Designing a nanobody against a clostridial cupin domain-containing protein

Target, a cupin domain-containing protein from Clostridia: MACYVKKSDVKKVVSGHGHGSWPMLGENQGCTNGCAAGISYYSSCDYTPAAVHDDQEGFYVISGKGRARIGEEEFELVPDMAFIAPAGTEHQMKSDNADEPVVVFWFHAQA

Starting nanobody binder, numbered sequentially along its chain: QVQLVESGGGPVEAGGSLRLSCAASGRTLDDLTIAWFRQAPGKEREFLSVLRPAYQYKSIADSVKGRFTMSRDPAKITVYLQMNGLKPEDTAVYYCAARDAKLNTLTRPPSNYDDWGQGTQVTVSS

Modelled complex:
């Protein structure tokens, strides 16, 4: 079992509304207890439909500029920032420019 | 829409084991989020475990962690719930449920699932 994977070898999952994901680290790489990680993009200039998880989801912005709405907080997304959606907290993201999507690394951790 | 059929329930002695199966038809497992629930008499449906194959993700409720394990077969048409160390408290009807994999709402509420099997009875005697 390899502990690594290239994004190019991962099947992309398209959620719609300009949102898609590469689930890169998970069970196949030896993750346990809900541990998971990957890359996502947000290309729509409208907020994505609210997502919410039973666990924590943290994010690191790799590229692009946009905005996030996490529960009652709303803030600008810029490269090199990190943020978290606590368990049960709705999150939505959008890009400022459809030609330059917000790209994030994300992880899940059990609450 | 997916059709789900549970099997593998029945009587078992305390401390014993059972493996429940859920056969899905109409859609591939990779397009689904699939969960196991149970319902004891007079109680609400209780979340047990969820599998999101496209995301390589699974989770299990704390109440059964260490005893129950969710998995799928290599053909990716059946999911399983392996139940070990069974107790009388585990007596319930066990259900599998499914929804579209692209939905990102909470996975624990039963109301967030679109398709349900008819259930299989598990009865654990002391």
């Amino acid at each position: 079992m390899a502990c690594y994977v290239k994004k190019s070898d991962v099947k992309k999952v398209v959620s719609g509304h300009g949102h898609g994901s590469w689930p890169m680290l998970g069970e196949n790489q030896g993750c346990t207890n809900g541990c998971a990680a990957g890359i996502s993009y947000y290309s729509s200039c409208d907020y994505t439909p609210a997502a919410v998880h039973d666990d924590q989801e943290g994010f690191y912005v790799i590229s692009g500029k946009g905005r996030a709405r996490i529960g009652e907080e709303e803030f600008e997304l810029v490269p090199d920032m990190a943020f978290i959606a606590p368990a049960g907290t709705e999150h939505q993201m959008k890009s400022d420019n459809a030609d330059e999507p917000v790209v994030v690394f994300w992880f899940h951790a059990q609450a | 829409q997916v059709q789900l059929v549970e099997s593998g329930g029945g009587p078992v002695e305390a401390g014993g084991s059972l493996r429940l199966s859920c056969a899905a038809s109409g859609r591939t497992l990779d397009d689904l989020t699939i969960a196991w629930f149970r319902q004891a008499p007079g109680k609400e449906r209780e979340f047990l475990s969820v599998l999101r194959p496209a995301y390589q993700y699974k989770s299990i409720a704390d109440s059964v962690k260490g005893r129950f394990t969710m998995s799928r077969d290599p053909a990716k048409i059946t999911v399983y719930l392996q139940m070990n160390g069974l107790k009388p408290e585990d007596t319930a009807v066990y259900y599998c449920a499914a929804r579209d994999a692209k939905l990102n709402t909470l996975t624990r509420p039963p109301s967030n699932y679109d398709d349900w099997g008819q259930g299989t009875q598990v009865t654990v005697s002391s």

All structures and binding effects described here are computed predictions, not measurements.

Step 1. Problem: In the binder's CDR3, Asn104 packs against target Ala51 and pairs backbones with target Val52, which binder Thr105 only grazes. Give a verdict on p.Asn104Gln/p.Thr105Leu: is predicted binding tighter, looser or the same? Solution: About the same, so the starting design remains the baseline. Both new residues repeat the old contacts, probably because backbone pairing tolerates these side chains. Binder Tyr57 loses its hydrogen bond to target Asp55.

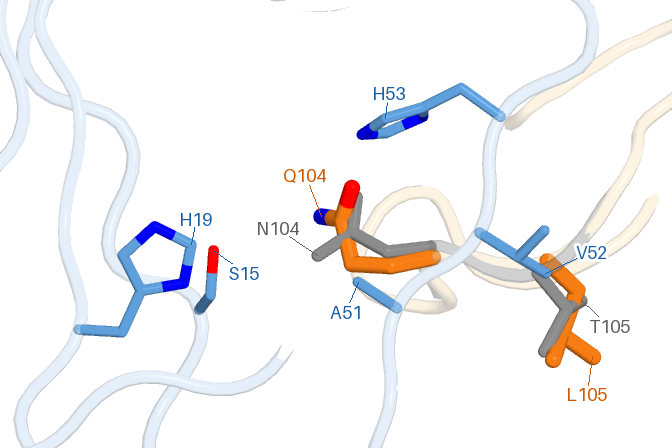
Replacements p.Asn104Gln/p.Thr105Leu near target Ala51 and Val52, with old side chains gray, new ones orange and target residues blue. Each close-up shows one of several predicted models, with close polar atoms joined by dashes; the text goes by what most predictions agree on, which may be fewer bonds.

Step 2. Problem: Binder Ala54, in CDR2, brushes target Val13 and Pro23, while binder Arg108, in CDR3, rests against target Asp54. Is predicted binding preserved, improved or reduced following p.Ala54Val/p.Arg108Asp? Solution: Greatly reduced, with no reliable docking, so the baseline stands. Placing one aspartate beside another may cause repulsion, though the bulkier valine could also contribute.

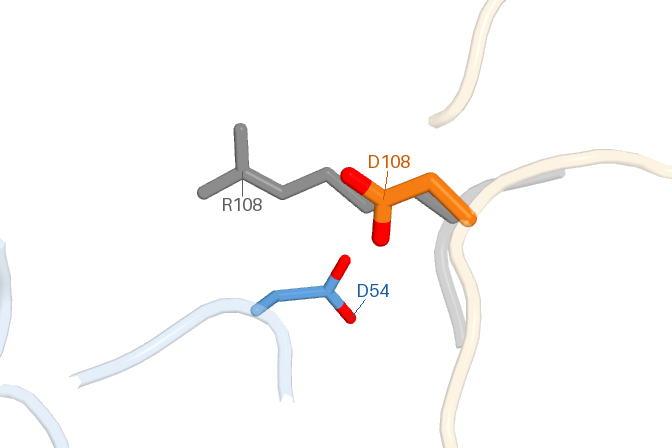
Replacement p.Arg108Asp beside target Asp54.

Step 3. Problem: Binder Lys102, in CDR3, skims target Val14 and Ser15, and binder Asn104 meets target Ala51 and Val52. Is modelled binding diminished in the p.Lys102Ser/p.Asn104Gln variant? Solution: No, it is about level, and the baseline stays. Binder Gln104 adds a hydrogen bond to target Ser15, and binder Arg108 a salt bridge to target Asp54. Hydrogen bonds lost at binder Tyr57, Lys65 and Thr107 may offset these gains.

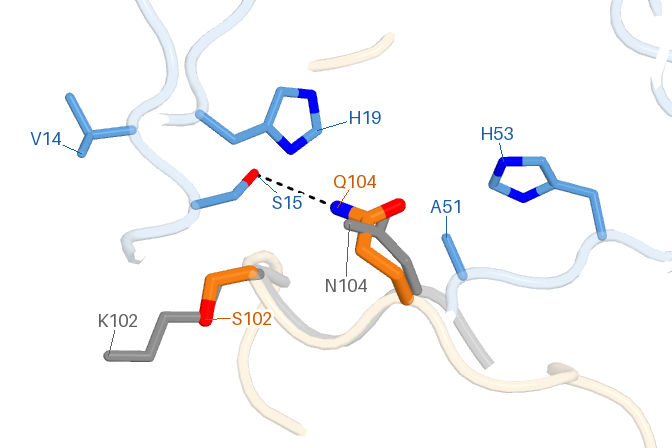
Replacements p.Lys102Ser/p.Asn104Gln near target Val14, Ser15 and Ala51.

Step 4. Problem: In CDR2, binder Gln56 hydrogen-bonds to target Pro23 and the Glu27–Gln29 loop, while binder Ser59 lacks a steady partner. Binder Thr107, in CDR3, hydrogen-bonds to target Asp54 through backbone and side chain. How would you describe the predicted impact of p.Gln56Asn/p.Ser59Asp/p.Thr107Val on binding? Solution: Positive, most likely, and this becomes the baseline. The shorter Asn56 keeps the network and adds a side-chain bond to the target's Glu27 backbone. Asp59 bonds to target Gly34 and Gln110, and binder Lys58 and Ile60 gain contacts there too. Val107 keeps only the backbone bond. Closer CDR2 engagement may explain the gain, but no replacement is isolated.

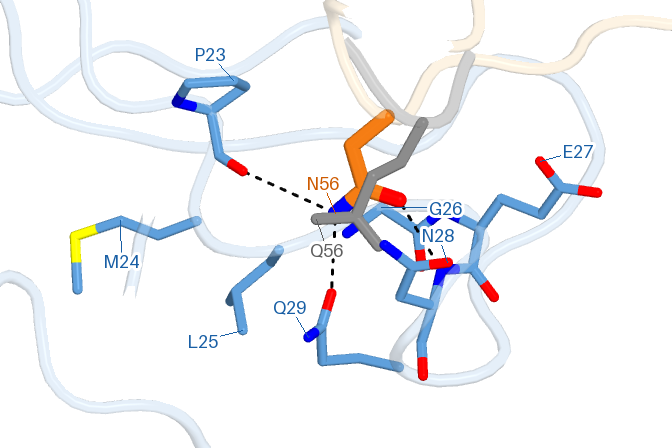
Replacement p.Gln56Asn beside target Pro23 through Gln29.

Step 5. Problem: Binder Ala54 lightly touches target Val13 and Pro23, and binder Arg108 packs against target Asp54 with a backbone hydrogen bond. Say whether p.Ala54Pro/p.Arg108Lys raises predicted binding. Solution: It doesn't; it lowers it sharply, leaving no dependable pose, and is dropped. Lysine keeps the charge, so arginine's flat, branched tip may matter, or proline may distort CDR2.

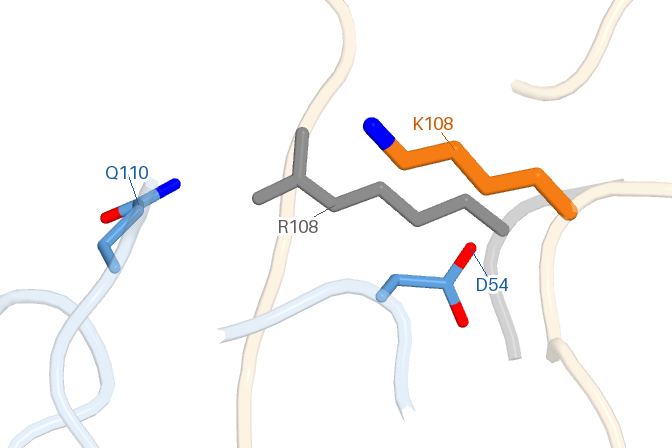
Replacement p.Arg108Lys near target Asp54 and Gln110.

Step 6. Problem: In CDR2, binder Tyr55 lies against target Val13, and binder Tyr57 covers target Gly34 and hydrogen-bonds to target Asp55. Binder Lys102 grazes target Val14. Suppose p.Tyr55Arg/p.Tyr57Phe/p.Lys102Gly were present. Would the nanobody be predicted to bind more poorly? Solution: Yes, much more poorly, and the baseline holds. No trustworthy complex emerges. Arginine may be ill-suited to the nonpolar valine, while phenylalanine lacks a hydroxyl and glycine could loosen CDR3.

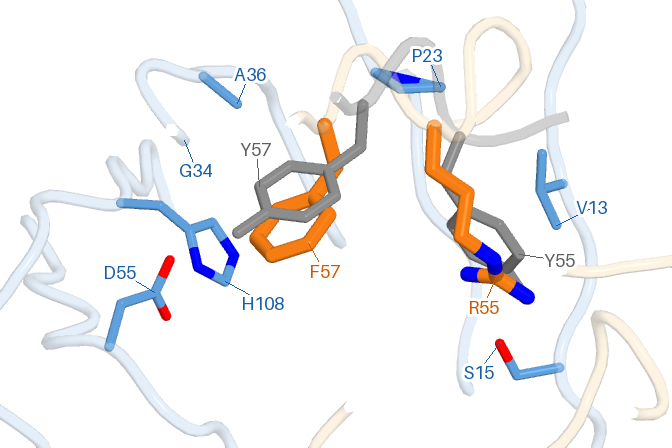
Replacements p.Tyr55Arg/p.Tyr57Phe near target Val13, Pro23, Gly34 and Asp55.

Step 7. Problem: Binder Lys58, in CDR2, packs against target Glu27 and pairs backbones with target Gly34. In CDR3, binder Val107's backbone bonds to target Asp54, which binder Pro109 just reaches. Give a verdict on p.Lys58Thr/p.Val107Ser/p.Pro109Val: is modelled binding tighter, looser or the same? Solution: Far looser, with placement uncertain, so nothing is kept. Threonine removes a positive charge beside the glutamate, and the other replacements may leave CDR3 less firmly shaped.

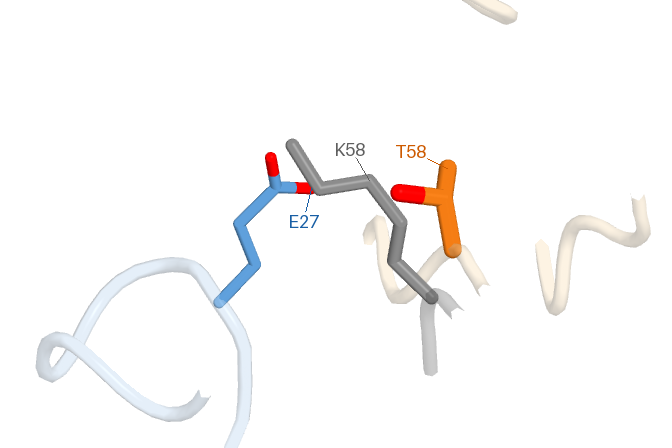
Replacement p.Lys58Thr beside target Glu27.

Step 8. Problem: Binder Ile34, in CDR1, makes no lasting target contact. Binder Asn56 grips the target's Glu27–Gln29 loop, and binder Asn104 pairs backbones with target Val52. Is predicted binding preserved, improved or reduced following p.Ile34Leu/p.Asn56Gln/p.Asn104Pro? Solution: Heavily reduced, without a credible pose, and the baseline is unchanged. Gln56 works in the starting model, so suspicion falls more on Pro104, which restricts the backbone and cannot donate a hydrogen bond.

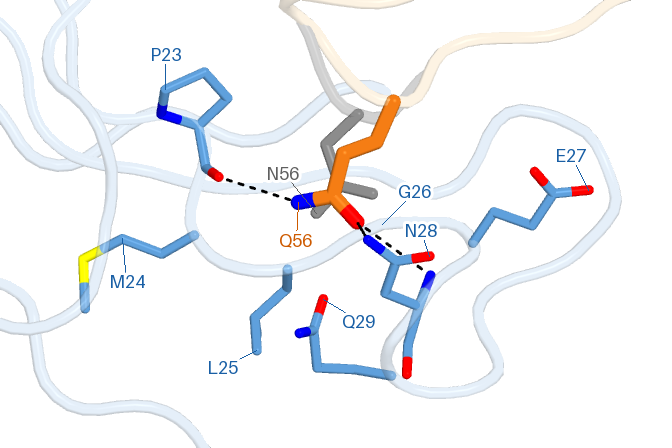
Replacement p.Asn56Gln beside target Pro23 through Gln29.

Step 9. Problem: Binder Tyr57 contacts target Gly34 and Asp55, and binder Arg108 leans on target Asp54. Is predicted binding diminished in the p.Tyr57Leu/p.Arg108His variant? Solution: Yes, severely; it finds no convincing position and is set aside. Leucine lacks a flat ring to lay over glycine, and histidine is shorter than arginine and mostly uncharged. Either could be responsible.

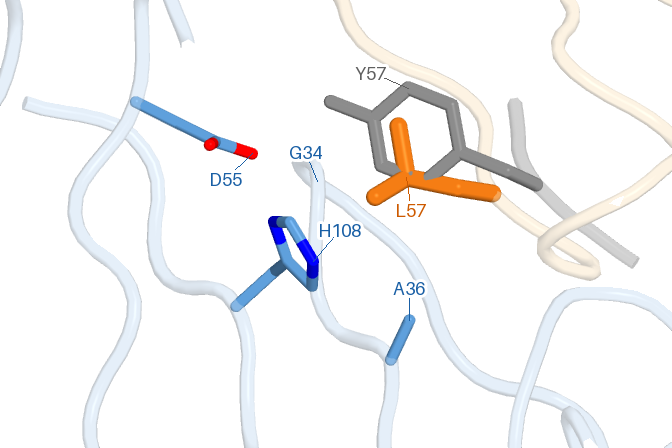
Replacement p.Tyr57Leu near target Gly34, Ala36 and Asp55.

Step 10. Problem: Binder Tyr55 touches target Val13, binder Asn56 bonds into the target's Glu27–Gln29 loop, and binder Asp59 bonds to target Gly34 and Gln110. How would you describe the modelled impact of p.Tyr55Thr/p.Asn56Phe/p.Asp59Met on binding? Solution: Strongly negative, most likely, so the baseline remains. The docking is unreliable. Phenylalanine cannot reproduce the amide's hydrogen bonds and threonine offers less packing surface, though methionine's share is unknown.

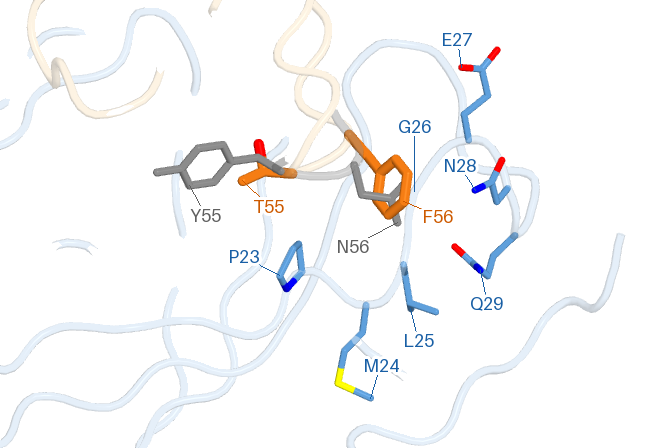
Replacements p.Tyr55Thr/p.Asn56Phe near target Pro23 through Gln29.

Step 11. Problem: Binder Asp59 engages target Gly34 and Gln110, while binder Leu106, in CDR3, lies along target Val52, His53 and Asp54. Say whether p.Asp59Tyr/p.Leu106Arg raises predicted binding. Solution: It does, giving a new baseline. Tyr59 trades hydrogen bonds for packing against target Asn33 and Gln110. Arg106 keeps leucine's packing and adds backbone pairing with target Val52. Binder Lys65 and Arg108 bond to target Asn33 and Gln110, respectively. These gains apparently outweigh losses elsewhere, including binder Tyr57's bond to target Asp55.

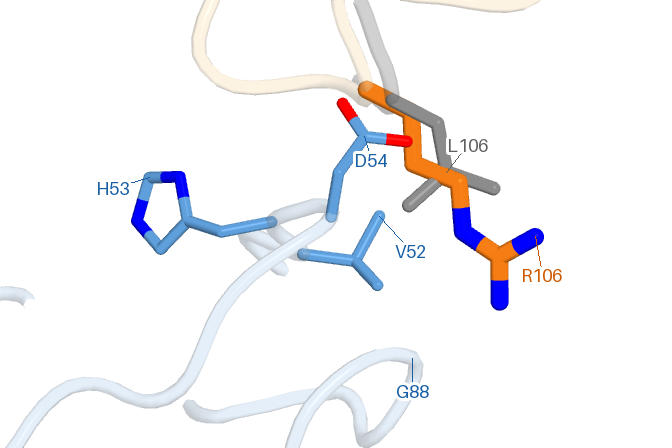
Replacement p.Leu106Arg beside target Val52, His53 and Asp54.

Step 12. Problem: Binder Tyr57 sits over target Gly34, and binder Tyr59 against target Asn33 and Gln110. Suppose p.Tyr57Arg/p.Tyr59Phe were present. Would predicted binding become poorer? Solution: Yes, far poorer, with no settled pose, and neither replacement is retained. Losing the ring at 57 is a plausible cause, since position 59 has already accepted serine and aspartate as well as tyrosine.

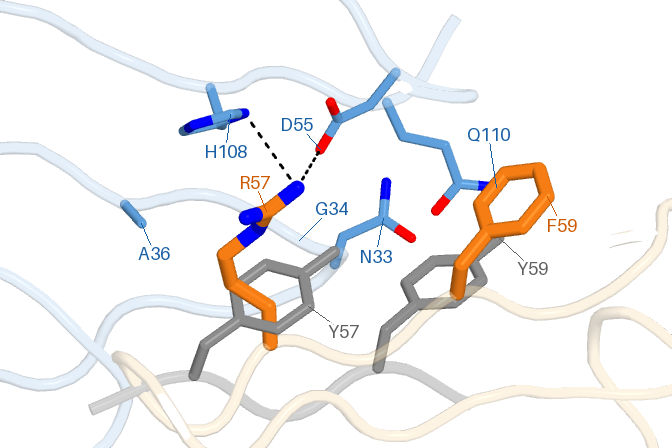
Replacements p.Tyr57Arg/p.Tyr59Phe near target Asn33, Gly34 and Gln110.

Step 13. Problem: Binder Tyr59 packs against target Asn33 and Gln110, and binder Val107's backbone bonds to target Asp54. Give a verdict on p.Tyr59Ser/p.Val107Ser: is predicted binding tighter, looser or the same? Solution: Much looser, with no reliable arrangement, so the baseline stands. Ser59 gives up the ring's packing but is tolerated in the starting design. Ser107 also appears in step 7, suggesting that branched threonine or valine better supports this loop.

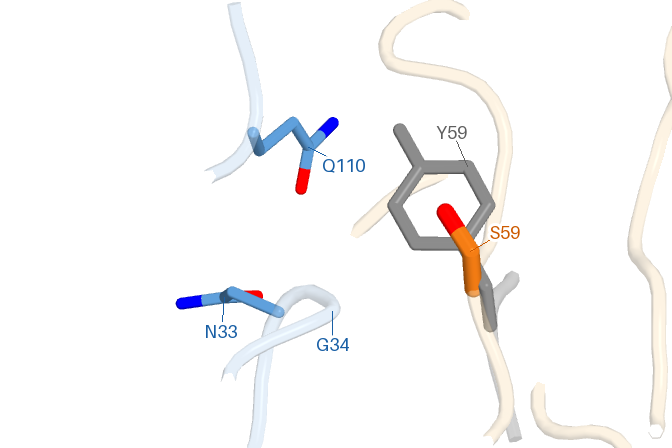
Replacement p.Tyr59Ser near target Asn33, Gly34 and Gln110.

Step 14. Problem: Binder Tyr57 covers target Gly34, binder Arg106 runs along target Val52–Asp54, and binder Arg108 contacts target Asp54 and Gln110. Is modelled binding preserved, improved or reduced following p.Tyr57Phe/p.Arg106Pro/p.Arg108Asn? Solution: Drastically reduced; the variant cannot be placed with confidence and is discarded. Proline may disrupt backbone pairing with target Val52, and asparagine lacks arginine's reach. Phenylalanine's effect cannot be separated.

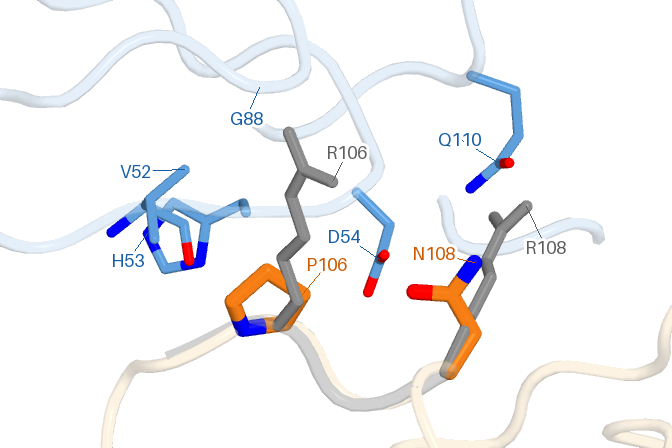
Replacements p.Arg106Pro/p.Arg108Asn near target Val52, Asp54 and Gln110.

Step 15. Problem: Binder Asn56 nestles against target Gly26–Gln29, and binder Asn104 meets target Ala51 and Val52. Is predicted binding diminished in the p.Asn56Trp/p.Asn104Trp variant? Solution: Yes, greatly, and the baseline stays. No believable pose remains. Both sites accept asparagine or glutamine, so tryptophan is probably too bulky, or too limited in hydrogen bonding, for at least one.

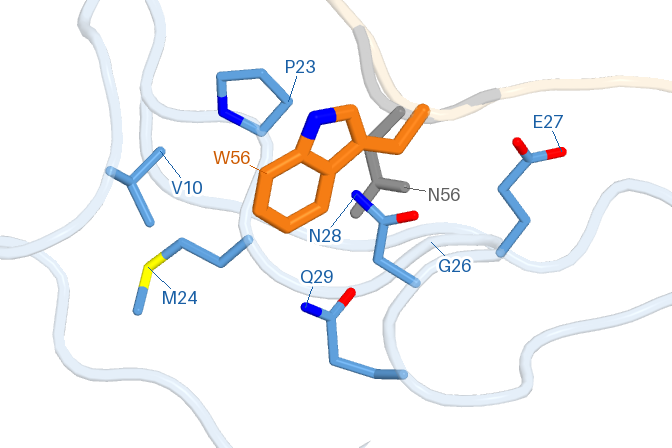
Replacement p.Asn56Trp near target Gly26 through Gln29.

Step 16. Problem: Binder Tyr55 rests on target Val13 and Pro23, and binder Arg106 follows target Val52–Asp54, pairing backbones with Val52. How would you describe the predicted impact of p.Tyr55Trp/p.Arg106Gln on binding? Solution: Positive, most likely, and both replacements are kept. Trp55 extends the packing to target Ser21, and binder Asn56 gains a bond to the target's Met24 backbone. Gln106 retains arginine's contacts, so charge seems unnecessary there. The larger ring may drive the gain, though it is not tested alone.

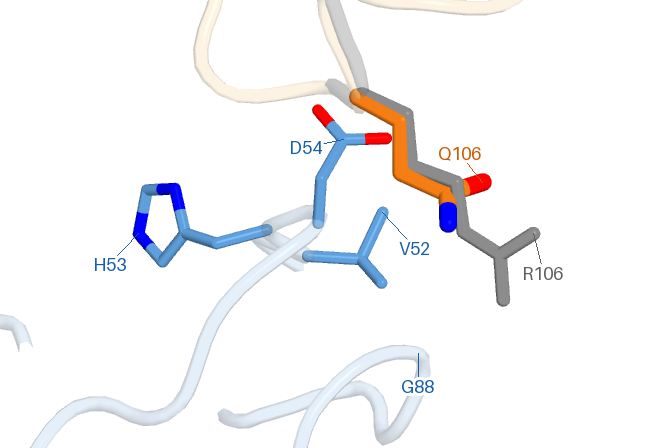
Replacement p.Arg106Gln beside target Val52, His53 and Asp54.

The best design overall is that of step 16, carrying p.Tyr55Trp/p.Gln56Asn/p.Ser59Tyr/p.Leu106Gln/p.Thr107Val relative to the start. It is predicted to bind far better than the starting design, with a confidently modelled interface.

Final binder: QVQLVESGGGPVEAGGSLRLSCAASGRTLDDLTIAWFRQAPGKEREFLSVLRPAWNYKYIADSVKGRFTMSRDPAKITVYLQMNGLKPEDTAVYYCAARDAKLNTQVRPPSNYDDWGQGTQVTVSS

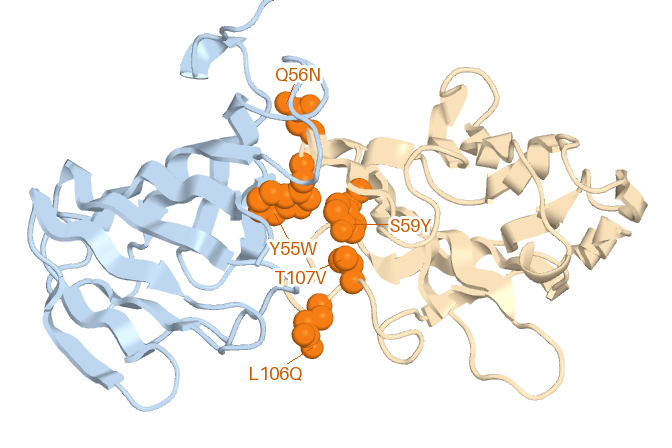
The whole final complex, with the target pale blue, the binder pale orange and side chains that differ from the start as orange spheres.

What does this target want from a binder? In CDR2, the predictions favor a large aromatic at 55 over target Val13, Ser21 and Pro23, and a small amide at 56 bonding into target Met24–Gln29. They favor tyrosine at 57 over target Gly34, lysine at 58 for a salt bridge with target Glu27, and tyrosine at 59 against target Asn33 and Gln110. Binder framework Lys65 also bonds to that asparagine.

In CDR3, they favor backbone bonds to target Val52 and Asp54, supported by an amide at 104, a side chain long enough to pack at 106, a branched residue at 107 and arginine at 108. They argue against proline at 104 or 106, aromatics at 56, serine at 107, and replacing binder Ala54, Tyr57 or Arg108. Because every step combines replacements, these single-position preferences remain inferences.